User: How can a helical minibinder grip a surface where greasy side chains lie among polar groups and exposed backbone? The target is an antibiotic biosynthesis monooxygenase from Sphingomonadales.

Target sequence: MIIITGSASIAEESMAEALRIGCEHSARSRSEPGCISHNCYIDAEDRNVIRFYEQWQDMAAVQGHFAVPESQQFVGQINALADSPPKIELFRAEALDAPF

Starting binder, 86 residues: SRVRRHQRELRAELQEIARAIEAARTKDEAHIVLATLFKAEYALAYIDQKANRRGDPEELRVVKELAEIIEGLFDRLGEVAAEIAQ

Predicted structure:
């Protein structure tokens, strides 16, 4: 499993638009092959930070996701609204079940 | 400009990625390089947006050049990954 985290700092006047495009991007991404989860959030302690949390089956699914034209359009839209370079991190991970 | 500084920094990073592609010997190493290349592509998307806002033709030309370099690195990494899988 691959975990992707993303974040962007967005000016207050642009946050409503950033959330709209972010939620649309997450909803569309959840129907892609190998998408386990994709969600958009506001940082509870910094209302000028939009965050993304994504789970993908493997790197092939991630590569496919990055190649989708609508995903590339989303990246351009968020960069137009961001006031500093957005951050992205990728992790290889396994889900752990609780022992109960 | 800050755009041109970011372009120089990204070009240097892409040279490091090119060396890492040729040094990759395992599936895990190839995945690490692939993740790094995705992050470089994101960095270029930001630079592209800021270069478009400024409208400087030289900055826009360099964005296109960097995009072509990244595309070539994805292609080369695909070849290396296929060789590792054999």
């Amino acid at each position: 499993m691959i975990i992707i985290t993303g974040s962007a700092s967005i000016a207050e006047e642009s946050m409503a638009e950033a959330l709209r495009i972010g939620c649309e991007h997450s909803a569309r991404s959840r129907s892609e092959p190998g998408c386990i989860s994709h969600n958009c959030y506001i940082d509870a302690e910094d209302r000028n930070v939009i965050r993304f949390y994504e789970q993908w089956q493997d790197m092939a699914a991630v590569q496919g996701h990055f190649a989708v034209p609508e995903s590339q359009q989303f990246v351009g839209q968020i960069n137009a609204l961001a006031d500093s370079p957005p951050k992205i991190e990728l992790f290889r991970a396994e889900a752990l079940d609780a022992p109960f | 400009s800050r755009v041109r500084r970011h372009q120089r920094e990204l070009r240097a990073e892409l040279q490091e990625i090119a060396r890492a592609i040729e040094a990759a010997r395992t599936k895990d190493e190839a995945h690490i390089v692939l993740a790094t290349l995705f992050k470089a592509e994101y960095a270029l998307a930001y630079i592209d947006q800021k270069a478009n806002r400024r409208g400087d033709p030289e900055e826009l030309r360099v964005v296109k050049e960097l995009a072509e370099i990244i595309e070539g690195l994805f292609d080369r990494l695909g070849e290396v990954a296929a060789e590792i899988a054999q």

Advisor: It has to cover the hydrophobic patches while giving partners to any polar groups it shields from water. This binder approaches the task mainly through its second helix. The structures, and every verdict on whether a mutation helps, harms or leaves binding alone, are computed rather than measured.

User: Take each variant against the best so far, the working design. What happens with binder Phe38 to Leu?

Advisor: Phe38 lies against the target's Met59, Val62, Gln63 and Phe66. The mutation is predicted to strengthen binding and enters the working design. Leucine keeps only the Phe66 contact, but binder Leu34 now reaches target Gln63, and binder Lys39 reaches target Leu90. The smaller side chain may let its neighbours settle closer.

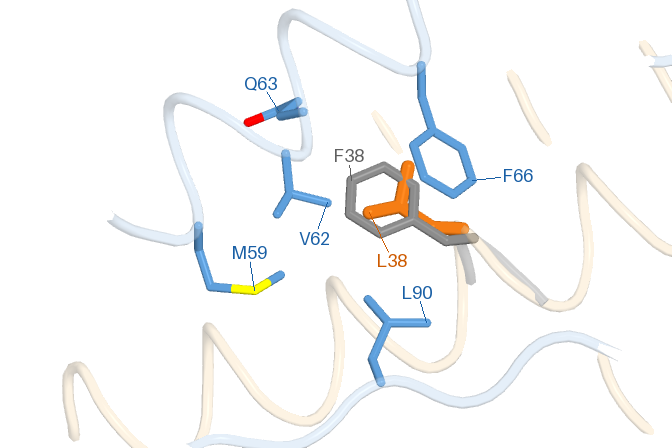
Phe38 to Leu, with the old side chain gray, the new one orange, and target Met59, Val62, Gln63, Phe66 and Leu90 blue. Only one of the repeated predictions is pictured each time, with dashes for its possible hydrogen bonds; the text counts only contacts that most of the models share.

User: What about Phe74 to Ala, in the binder's third helix?

Advisor: Phe74 only grazes target Gln63. Its replacement is predicted to weaken binding, so phenylalanine stays. Alanine makes no lasting target contact, and binder Tyr42 trades target Pro86 for Phe66. Perhaps the ring at 74 supports the binding helix from within the binder.

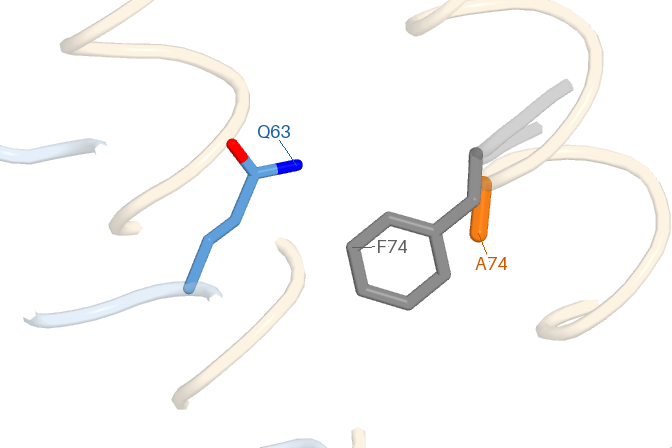
Phe74 to Ala, shown with target Gln63.

User: And Leu38 to Ile?

Advisor: Leu38 rests on target Phe66. This variant is predicted to impair binding severely and is dropped. Isoleucine keeps that contact and adds target Ile88 and Leu90, but farther along, binder Tyr46 loses target Pro86 and binder Lys50 loses its hydrogen bond to the backbone of target Asn79. Branching close to the backbone may shift the whole helix.

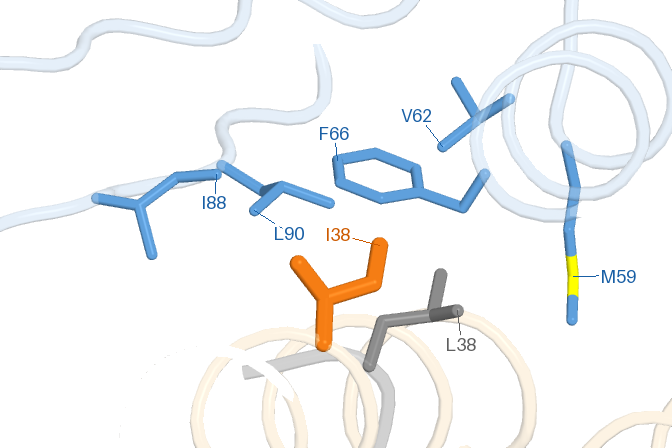
Leu38 to Ile among target Met59, Val62, Phe66, Ile88 and Leu90.

User: How does Tyr46 to Ser fare?

Advisor: Tyr46 covers the target's Asn79 and its loop residues Ser84, Pro85 and Pro86. Serine is predicted to be highly damaging, so tyrosine remains. No reliable arrangement of the complex emerges. Aromatic rings pack well against prolines, and serine is probably too small to replace that surface.

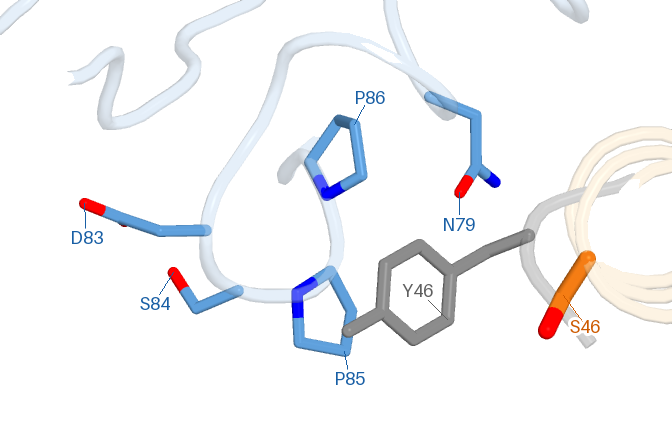
Tyr46 to Ser beside target Asn79 and the loop from Asp83 to Pro86.

User: What does Asp28 to Tyr do?

Advisor: Asp28, early in the second helix, forms a salt bridge with Arg92 on a target strand. The mutation is predicted to destabilize the complex greatly and is not kept. The binder's placement becomes uncertain, plausibly because a bulky neutral ring cannot supply the charge pairing that holds this end.

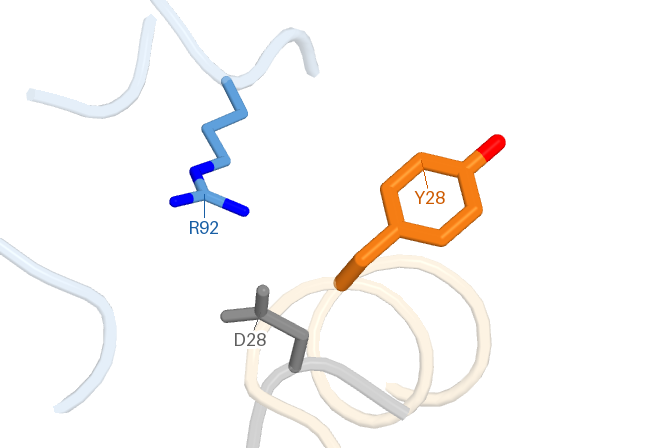
Asp28 to Tyr, with target Arg92.

User: Suppose His31 to Glu and Ala35 to Asp come together.

Advisor: His31 touches target Met59, and Ala35 sits against target Leu90. The pair is predicted to weaken binding sharply, and neither is retained. There is no dependable structure to read contacts from. Pressing a carboxylate against leucine could be costly, but this variant cannot separate the two mutations.

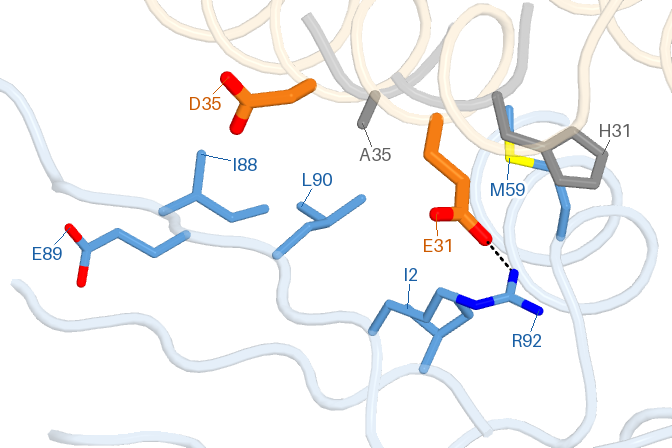
His31 to Glu and Ala35 to Asp, with target residues including Met59, Leu90 and Arg92.

User: What about Leu34 to Val?

Advisor: Leu34 meets Met59 and Gln63 on a target helix. Valine is predicted to impair binding, so leucine stays. The same partners remain, and binder Arg53 gains a hydrogen bond to the backbone of target Ala80, so the contacts do not explain the loss. Valine may simply fill the space less fully.

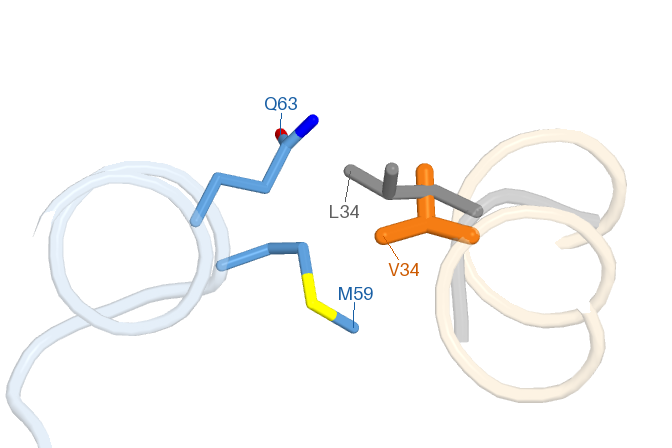
Leu34 to Val next to target Met59 and Gln63.

User: And Gln49 to Asn?

Advisor: Gln49 lies against target Asn79 and Ala80. The shorter amide is predicted to be tolerated, with no clear gain, and the working design keeps glutamine. Both contacts persist. Binder Arg53 gains a hydrogen bond to the target backbone at Ala80 while binder Lys50 loses one at Asn79, possibly an even trade.

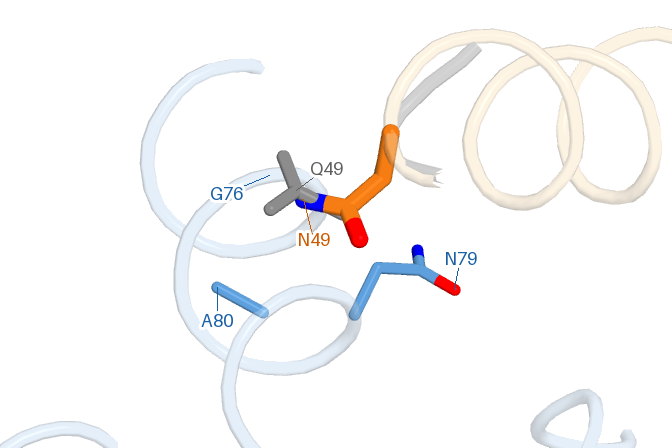
Gln49 to Asn near target Gly76, Asn79 and Ala80.

User: What comes of His31 to Asp?

Advisor: His31 contacts target Met59. Aspartate is predicted to improve binding greatly and is carried forward. It still touches Met59, and the backbone of binder Ala45 gains a hydrogen bond to target Asn79. Attraction to nearby target Arg92 may contribute, although no salt bridge from position 31 appears. This casts suspicion on Asp35 in the earlier pair, without clearing the longer Glu31.

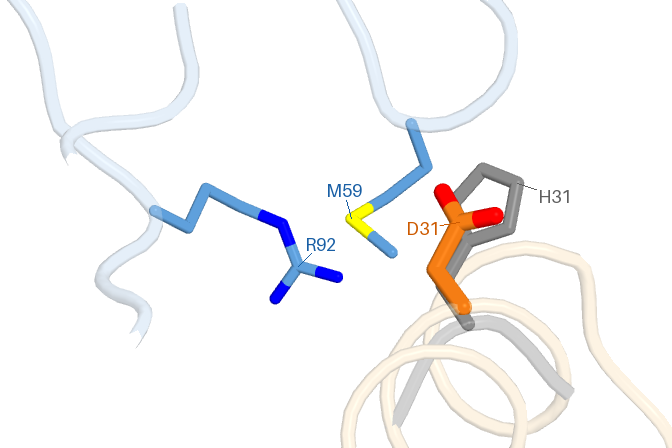
His31 to Asp, with target Met59 and Arg92.

User: How about Leu38 to Met?

Advisor: Leucine's partner here is still target Phe66. Methionine is predicted to destabilize the complex substantially and is set aside. It touches target Val62 and Gln63 as well as Phe66, so a wider reach is no guarantee of a better fit. Leucine's compact shape probably suits the space better than a long, flexible chain.

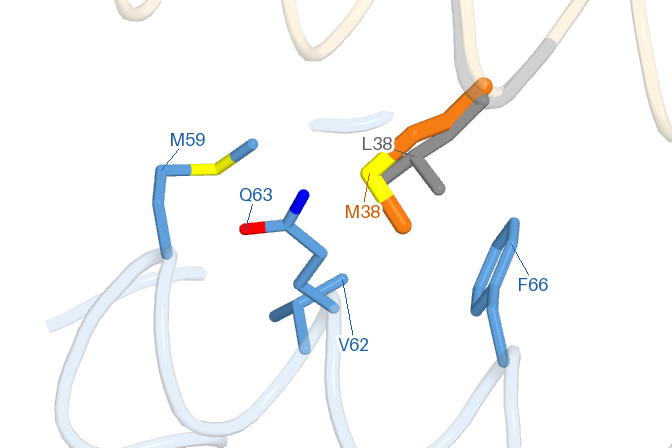
Leu38 to Met facing target Met59, Val62, Gln63 and Phe66.

User: What happens with Gln49 to Glu?

Advisor: Gln49 leans on target Asn79 and Ala80. The mutation is predicted to leave binding about the same and is not adopted. Glutamate keeps both contacts, which suggests that its charge can stay exposed to water.

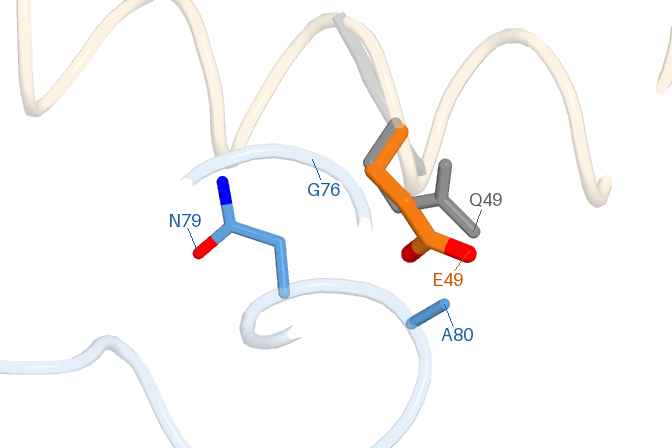
Gln49 to Glu alongside target Gly76, Asn79 and Ala80.

User: And Ala43 to Gly?

Advisor: Ala43 is on the binding helix but has no persistent target contact. Glycine is predicted to be tolerated without benefit, so alanine remains. Glycine makes no steady contact either, and the backbone of binder Ala45 loses its hydrogen bond to target Asn79. Any added flexibility seems to cost little here.

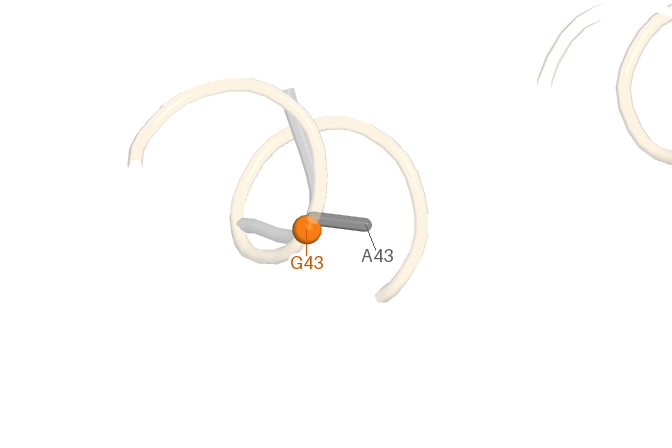
Ala43 to Gly, with no target residue near enough to draw.

User: What about Tyr42 to Phe together with Ala45 to Asn?

Advisor: Tyr42 nestles among target Val75, Pro86 and Ile88, while Ala45 bonds through its backbone to target Asn79. The pair is predicted to stabilize the complex, and both join the working design. Phe42 keeps the ring's partners and adds packing and a backbone hydrogen bond with Asn79. Asn45 touches Val75 and hydrogen-bonds to Asn79. Binder Gln49 also reaches target Gly76, and binder Lys50 bonds to the backbone of target Ala82. A less polar ring and an added amide may each suit their surroundings, but neither can be credited alone.

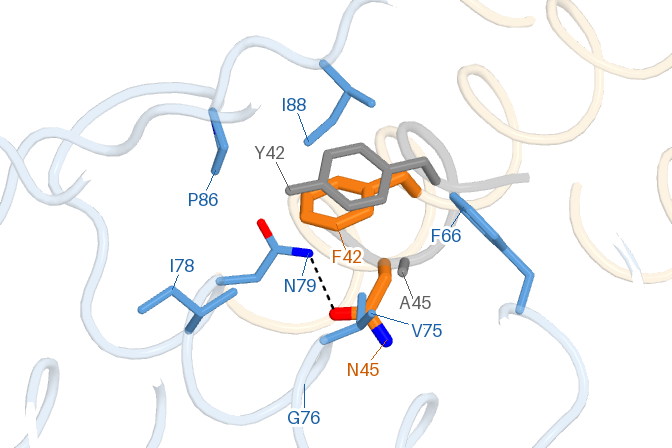
Tyr42 to Phe and Ala45 to Asn amid target residues including Val75, Asn79, Pro86 and Ile88.

User: How does Leu34 to Ile compare?

Advisor: Leu34 sits against target Met59 and Gln63. Isoleucine is predicted to preserve binding, and leucine stays in place. The same partners are covered, and binder Tyr46 adds target Ala82. Given the valine result, side-chain volume seems to matter more here than branching.

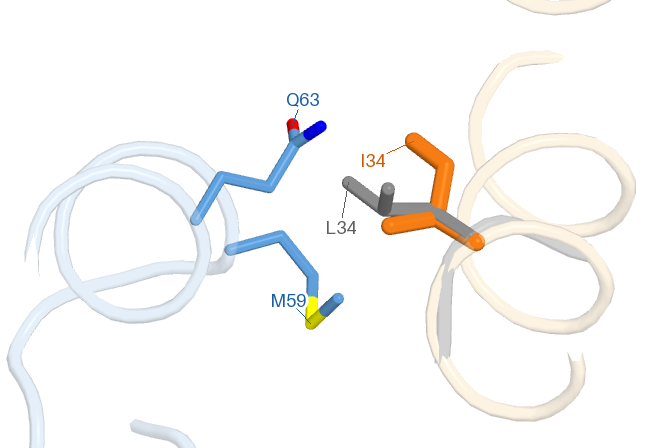
Leu34 to Ile beside target Met59 and Gln63.

User: And Asn45 to Asp?

Advisor: Asn45 touches target Val75 and hydrogen-bonds to target Asn79. The swap is predicted to be roughly neutral, so asparagine is retained. Aspartate keeps both interactions and also packs against Asn79, while binder Tyr46 picks up target Ala82. Either side chain can accept a hydrogen bond, which may be what this position needs.

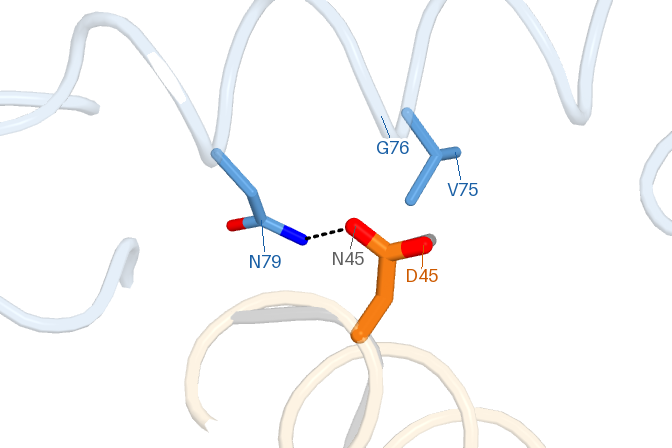
Asn45 to Asp near target Val75, Gly76 and Asn79.

User: What does Tyr46 to His do?

Advisor: Tyr46 spans target Asn79, Ser84, Pro85 and Pro86. Histidine is predicted to be very damaging and is discarded. It keeps the prolines and hydrogen-bonds to Asn79, but no longer reaches Ser84. Binder Phe42 also loses its hold on Asn79, and binder Gln49 leaves target Gly76. The smaller, more polar ring probably seats this region less well.

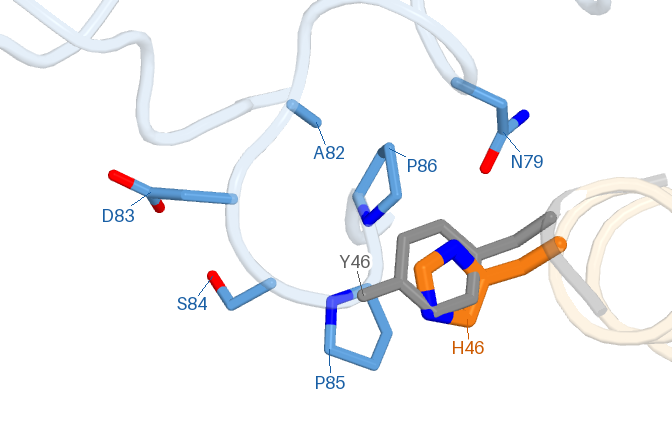
Tyr46 to His, with target Asn79 and the loop from Ala82 to Pro86.

User: What about Leu38 to Tyr with Glu41 to Pro?

Advisor: Leu38 presses on target Phe66, which Glu41 only brushes. This variant is predicted to weaken binding drastically and is rejected. Tyr38 contacts target Met59, Gln63 and Phe66, with a hydrogen bond to Gln63, while Pro41 has no stable partner. Among other shifts, binder Phe42 loses packing against target Asn79 and Pro86, and binder Lys39 loses target Leu90. Proline could distort the helix and tyrosine could crowd the site, but their effects are not separable.

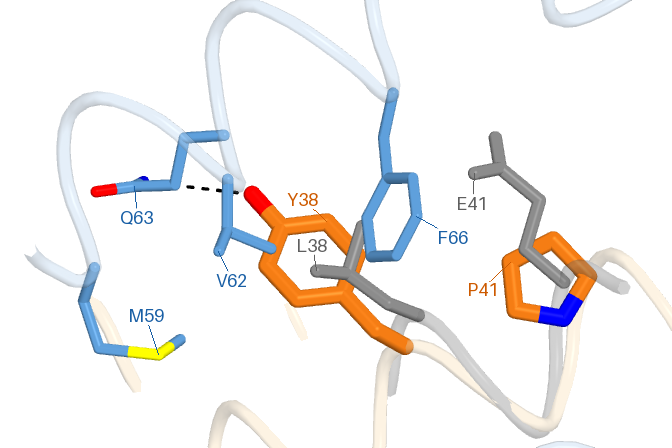
Leu38 to Tyr and Glu41 to Pro opposite target Met59, Val62, Gln63 and Phe66.

User: Which design comes out best overall?

Advisor: The one combining Phe38 to Leu, His31 to Asp, Tyr42 to Phe and Ala45 to Asn. Together these are predicted to strengthen binding greatly over the start, and the interface is modelled with confidence.

Final sequence: SRVRRHQRELRAELQEIARAIEAARTKDEADIVLATLLKAEFALNYIDQKANRRGDPEELRVVKELAEIIEGLFDRLGEVAAEIAQ

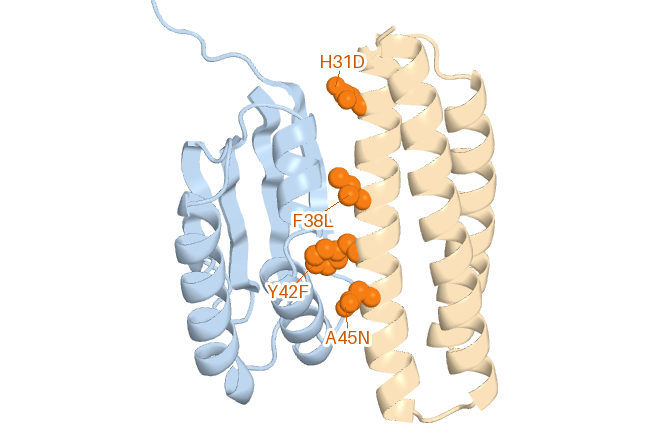
The whole final complex, with the target pale blue, the binder pale orange and the side chains that differ from the start as orange spheres.

User: So what does this target want from a binder?

Advisor: The predictions favor a helix with an acidic start, a closely fitted hydrophobic middle and a polar far end. Binder Asp28 pairs with target Arg92, and aspartate is preferred over histidine at 31. In the middle, they favor leucine or isoleucine at 34 against target Met59 and Gln63, and specifically leucine at 38 against target Phe66. Binder Ala35 and Lys39 cover the target strand around Leu90.

Farther along, they favor binder Phe42 together with asparagine or aspartate at 45, gathered around target Val75 and Asn79, and tyrosine at 46 across the target's proline loop. Binder Lys50 and Arg53 hydrogen-bond to exposed target backbone, while position 49 accepts glutamine, asparagine or glutamate.

The predictions argue against losing the salt bridge at 28, shrinking the side chains at 34, 46 or 74, or reshaping 38 just to touch more of the target. A charge at 35 and proline within the helix also look risky, though each appears only alongside another mutation.